Target, D-alanine--poly(phosphoribitol) ligase subunit 2: MSHTDAIRQFVITEFLPDLDPGDLADDHDLITDSVIDSVGTLKLIAWVENTFDLRVGDTELDPDNFRTVTAIDSFIARMREAEAAEN

Starting minibinder: SEEEEARRAFEELAAKAQKAIEKLAKAVRESENPDEVPEEAREAFYADVKDILKEAEEKGVNLVDMVMVIYRGIKRYLPDAFKGQFIEFLDALR

The two are predicted to dock like this:
């Protein structure tokens, strides 16, 4: 199941409160366009861990995993699949 | 080149960050409660981080990359509760 609606709502609420929900493209580069700054990136990671009950490990702390709504959704899916495979 | 100078600056600052994390981790290991970060050591670490991030900004080092390096060290070597405190500290600097 895709989580893009939840991710989009978090990003808008935290960083772009004046933006209409339909105006944030899922492939918009959130980091390069300074939508999220360094602190915002950490807040996003913490939100992902808490909301989806995931542990983001050392090797997953790569900005490219969090650069777009699509990237974040794909990351969550991969982490859930990896945890399921490990039991 | 400017690209090489930025890379070199990043590597130097990452080394400073690693040393700051090691010093804090040592203080935690030597404390009476290893699940908590001693206040004095925490404040010294925060001062180190402020200096590192200020220098990174002055030298054009990417702050997202630098903060991710520091956060990775925190997750790896420090008590789990400290990462939330660290995020609050950074948020207050804005």
């Amino acid at each position: 199941m895709s989580h893009t609606d939840a991710i989009r709502q978090f990003v808008i609420t935290e960083f772009l409160p004046d933006l209409d929900p339909g105006d944030l493209a899922d492939d918009h580069d959130l980091i390069t366009d300074s939508v999220i700054d360094s602190v915002g990136t950490l807040k996003l990671i913490a939100w992902v861990e808490n909301t989806f009950d995931l542990r983001v490990g050392d090797t997953e702390l790569d900005p490219d995993n969090f650069r777009t709504v699509t990237a974040i959704d794909s990351f969550i899916a991969r982490m859930r699949e990896a945890e399921a495979a490990e039991n | 080149s400017e690209e090489e100078e930025a890379r070199r600056a990043f590597e130097e600052l990452a080394a400073k960050a690693q040393k700051a994390i090691e010093k804090l981790a040592k203080a935690v290991r030597e404390s009476e409660n290893p699940d908590e970060v001693p206040e004095e050591a925490r404040e010294a670490f925060y001062a180190d981080v402020k200096d590192i991030l200020k220098e990174a900004e002055e030298k054009g080092v990417n702050l997202v990359d630098m903060v991710m390096v520091i956060y990775r060290g925190i997750k790896r070597y420090l008590p789990d509760a400290f990462k939330g405190q660290f995020i609050e500290f950074l948020d207050a600097l804005r």

The target's site is a hydrophobic patch (V39, L42, I45, L61, P63) bordered by charges (D37, K43, E49, R55, D58). The binder covers it with helices 3 and 4. All structures and binding effects here are computed, not measured. Each mutant is compared with the parent, the best design so far.

Is D80->M predicted to favour or disfavour binding?

Result: It disfavours predicted binding. Binder D80, in helix 4, forms a salt bridge with target R55. Methionine cannot, which may explain why the mutant has no reliable pose.

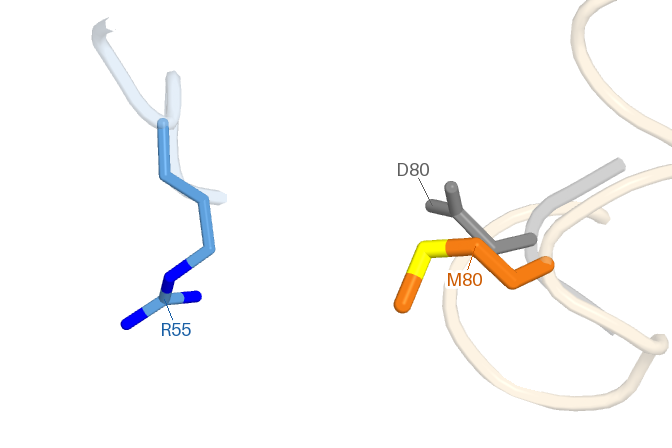
D80->M beside target R55, with the old side chain gray, the new one orange and the target's residues blue. The close-ups each come from a single predicted structure, whose polar contacts are dashed; the description keeps to bonds found in a majority of the models.

What happens to modelled binding when the binder carries Y71->F?

Result: It stays about level, and the parent stands. Either ring in helix 3 rests against target L42 and L61, so the hydroxyl seems dispensable. Binder V64 loses contact with target T41.

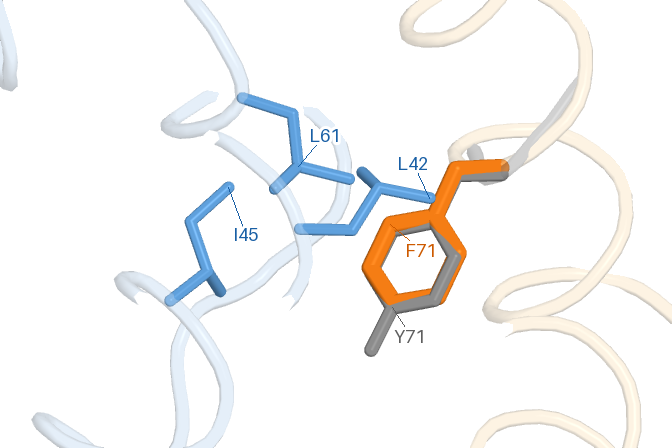
Y71->F with target L42, I45 and L61.

Is predicted binding preserved, improved or reduced following L63->V, M68->G and R72->M?

Result: Greatly reduced, with no dependable pose. In the parent's helix 3, L63 grazes target S38, M68 nestles among target I45, L61, P63 and F66, and R72 hydrogen-bonds to the target backbone at D58 and L61. Glycine removes the packing side chain and methionine cannot donate those bonds, though no single replacement can be blamed.

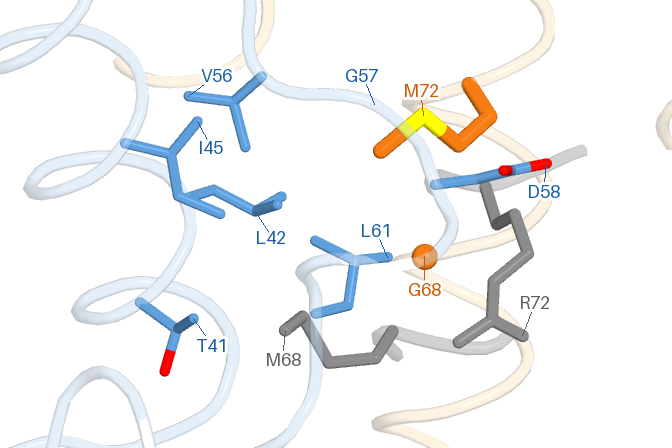
M68->G and R72->M near target I45, D58 and L61.

Is E32->D a predicted gain-of-affinity replacement?

Result: No, expected affinity is about unchanged. Neither acid in this binder loop steadily touches the target. Binder R72 loses its hydrogen bond to target D58, at little apparent cost.

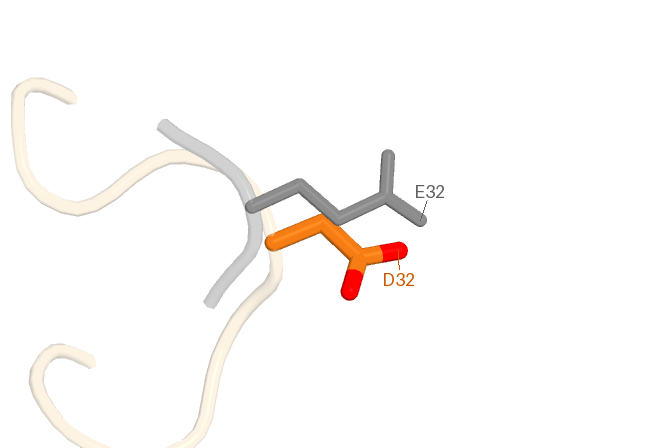
E32->D, with no target residue nearby.

Does A20->S favour or disfavour computed binding?

Result: It does neither. Alanine and serine are both small, and neither engages the target from this spot in helix 1.

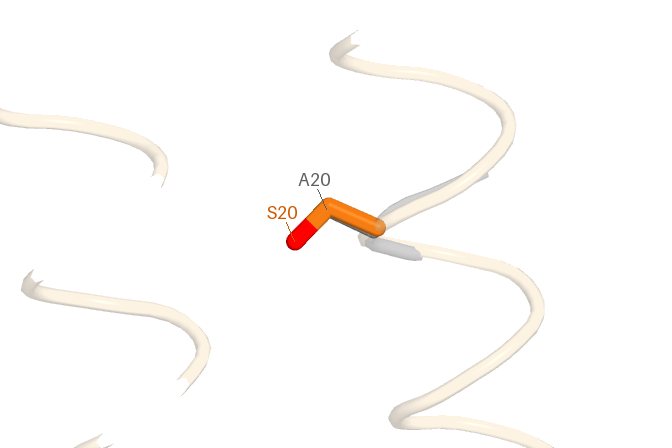
A20->S, with no target residue nearby.

How does predicted binding respond to E3->K, Y71->L and D80->E?

Result: It deteriorates, and the pose becomes uncertain. Binder E3 has no steady target contact. Leucine may cover target L42 and L61 less well than a ring, and the longer glutamate may pair less well with target R55, but the effects cannot be separated.

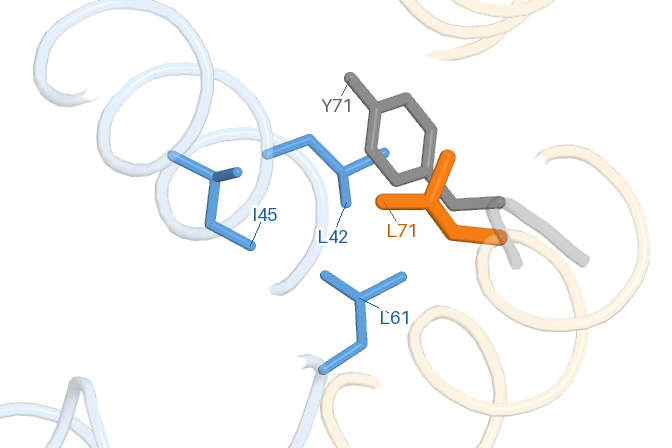
Y71->L with target L42, I45 and L61.

Does L63->Y preserve, improve or reduce modelled binding?

Result: It reduces it. Binder L63 only brushes target S38, yet the mutant has no reliable pose. A bulky ring may fit poorly at this edge.

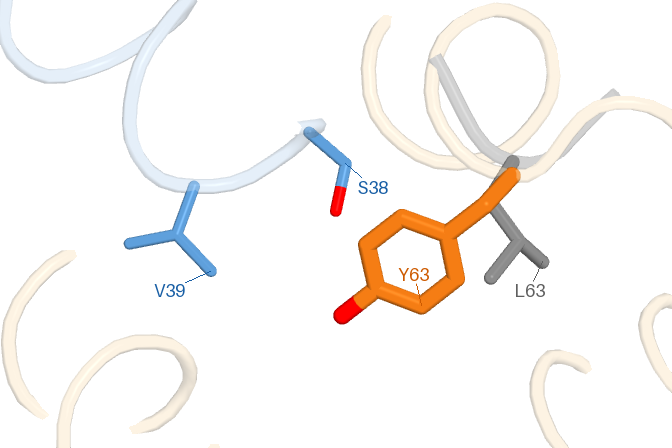
L63->Y laid onto the parent's pose, near target S38 and V39.

Does R72->Y bring a gain in predicted affinity?

Result: No, predicted affinity falls. Tyrosine trades arginine's hydrogen bonds to the target backbone at D58 and L61 for one at V56. Binder M68 also loses target D62 and P63, and binder Y71 loses target L61, suggesting that the ring disturbs neighbouring packing.

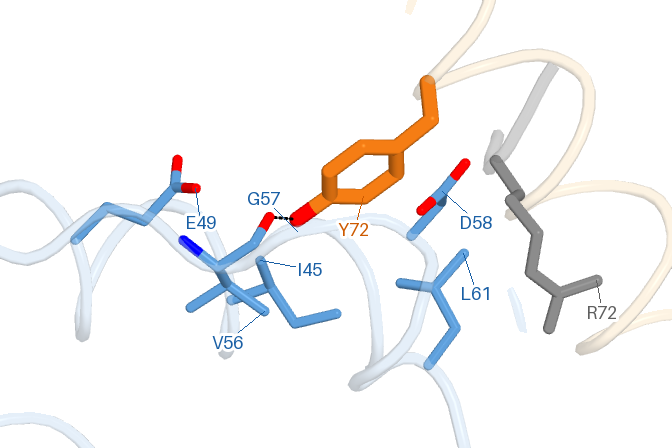
R72->Y with target V56, G57, D58 and L61.

Is R94->W expected to favour or disfavour binding?

Result: It disfavours predicted binding, leaving no trustworthy pose. The binder's last residue forms a salt bridge with target D37 and lies against target V39. Tryptophan's larger hydrophobic surface apparently cannot make up for the lost charge.

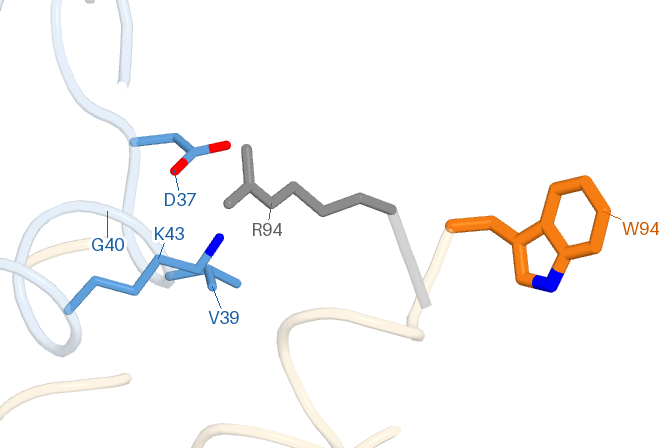
R94->W with target D37, V39, G40 and K43.

What happens to computed binding with E2->P, L63->M and Y71->F?

Result: It improves greatly, and this mutant becomes the parent. Binder position 2 still has no steady target contact, M63 grazes target S38 as leucine does, and F71 keeps target L42 and L61. Binder V64 gains a hydrophobic contact with target I31, while binder M68 loses target D62. These small shifts do not clearly explain the gain. Y71->F alone is neutral, which points to the other replacements or the combination.

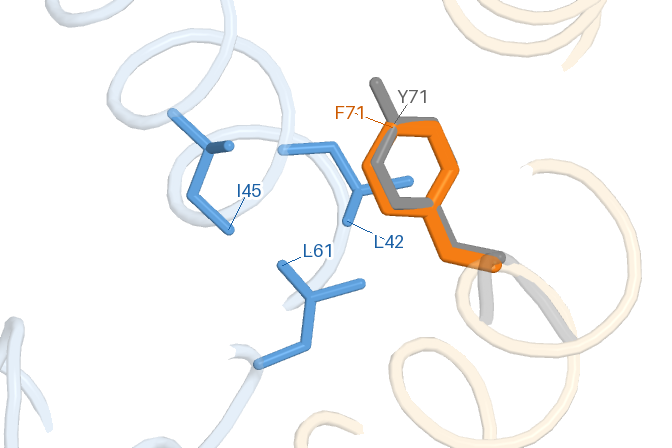
Y71->F with target L42, I45 and L61.

Is predicted binding preserved, improved or reduced following I21->A, G73->L and D80->E?

Result: Preserved, and the parent stands. Binder positions 21 and 73 make no steady target contact before or after. Position 80 gives up its salt bridge with target R55 and approaches the like-charged target E49. That looks unfavourable, so the contacts leave the outcome unexplained.

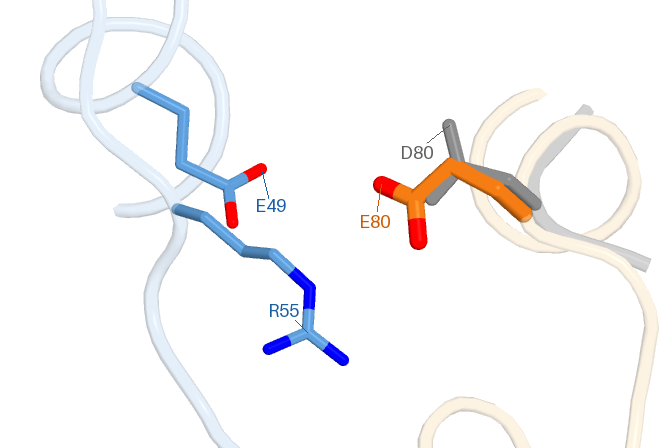
D80->E with target E49 and R55.

Do M63->L, V67->M and R72->K raise expected affinity?

Result: No, expected affinity drops sharply. Binder position 63 still brushes target S38, and position 67 keeps target S38 and L42. Lysine lies against target D58 and L61 but lacks arginine's hydrogen bond to the L61 backbone, and binder D91 stops packing against target V39 and K43. The missing bond, added bulk at 67 or reversion at 63 could each contribute.

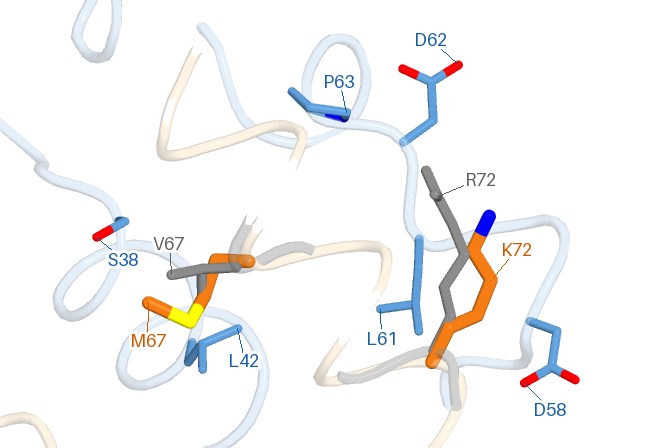
R72->K and V67->M near target S38, L42, D58 and L61.

Does G73->L alone favour or disfavour modelled binding?

Result: It disfavours it. Neither residue steadily touches the target, so contacts offer no explanation. Leucine may crowd the binder around helix 3, a cost perhaps offset when I21->A and D80->E accompany it.

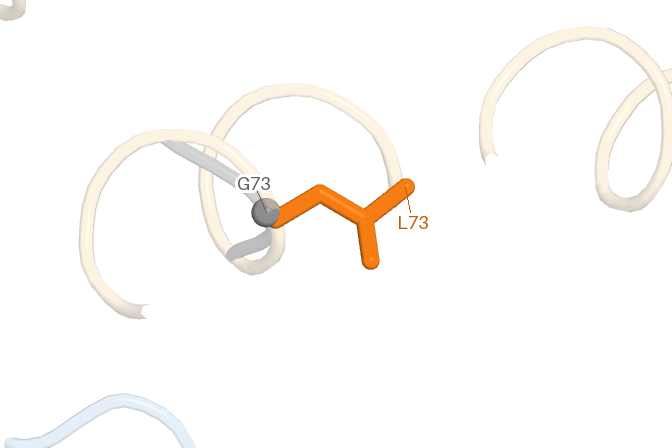
G73->L, with no target residue nearby.

What becomes of predicted binding with V64->A, K75->N and I87->Y?

Result: It deteriorates severely, with no dependable pose. Binder V64 meets target I31, S38 and P63, binder K75 pairs with target E49 and hydrogen-bonds to the target's V56 backbone, and binder I87 touches target L42. Alanine offers less surface, asparagine lacks lysine's reach and charge, and tyrosine adds bulk. Any of these may matter.

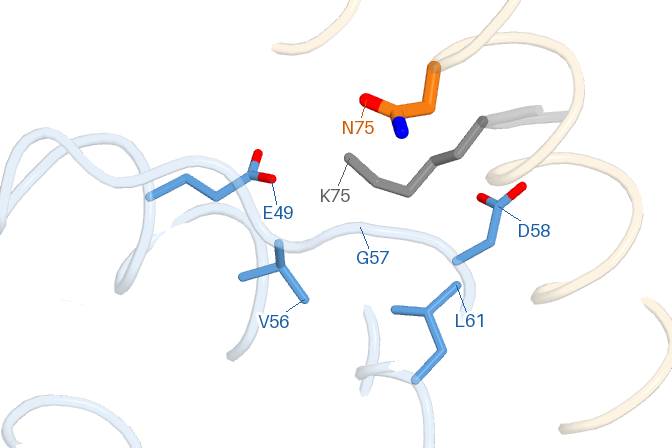
K75->N near target E49, V56 and L61.

Is computed binding preserved, improved or reduced following K83->S?

Result: Greatly improved, and this mutant becomes the parent. Binder K83, in helix 4, has a salt bridge with target E49, whereas serine makes no steady target contact. Binder K75, however, gains a backbone hydrogen bond with target R55, despite their like charges, and packing against target D58. Removing a second lysine near target E49 may let K75 settle better.

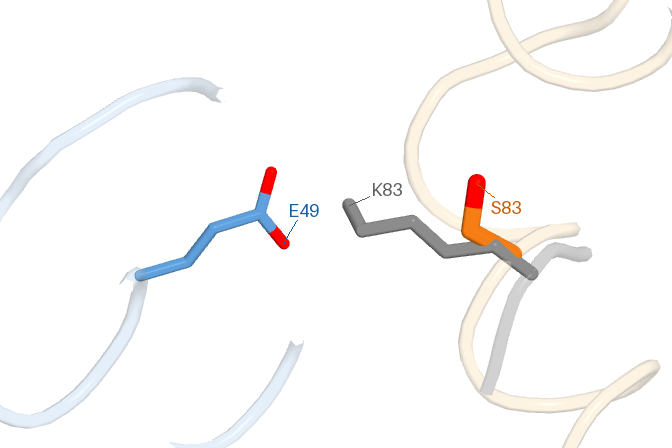
K83->S with target E49.

Is R76->L a predicted gain-of-affinity replacement?

Result: No, it lowers predicted affinity. Both side chains touch target D58 from helix 3, but a positive arginine probably suits that acid better than a nonpolar leucine.

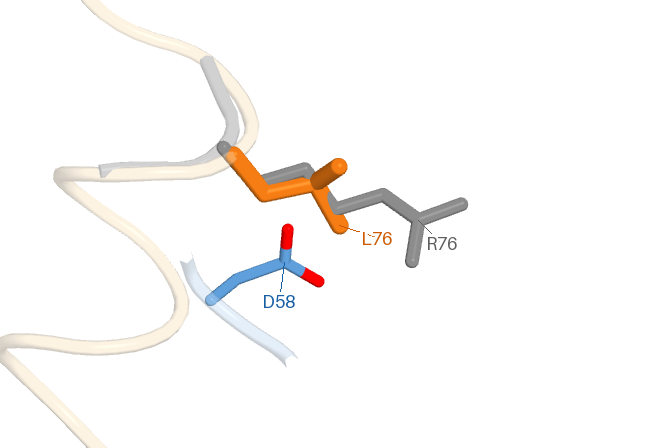
R76->L with target D58.

The best design carries E2->P, L63->M, Y71->F and K83->S, and is predicted to bind far better than the start: SPEEEARRAFEELAAKAQKAIEKLAKAVRESENPDEVPEEAREAFYADVKDILKEAEEKGVNMVDMVMVIFRGIKRYLPDAFSGQFIEFLDALR

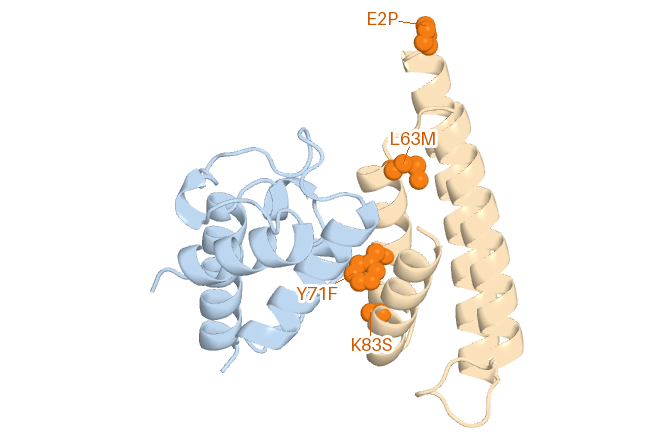
The final complex, with the target pale blue, the binder pale orange and the replaced side chains as orange spheres.

What does this target want from a binder?

The predictions favour a hydrophobic centre. Binder V64, V67, M68 and an aromatic ring at 71 cover target I31, L42, I45, L61 and P63, while binder F86, I87 and L90 cover target L42 and V39. Around it they favour complementary charges: binder K75 with target E49, R76 with target D58, D80 with target R55, D91 with target K43, and R94 with target D37. Arginine, bonded to the target's L61 backbone, fares best at binder position 72.

They also favour serine over lysine at binder position 83, and M63 in combination with P2 and F71. They weigh against large rings at 63, 72 and 94, leucine alone at 73, and hydrophobic replacements for the charges at 76 and 80. Shortening binder V64, M68 or K75 also looks risky, though that evidence comes only from combined replacements.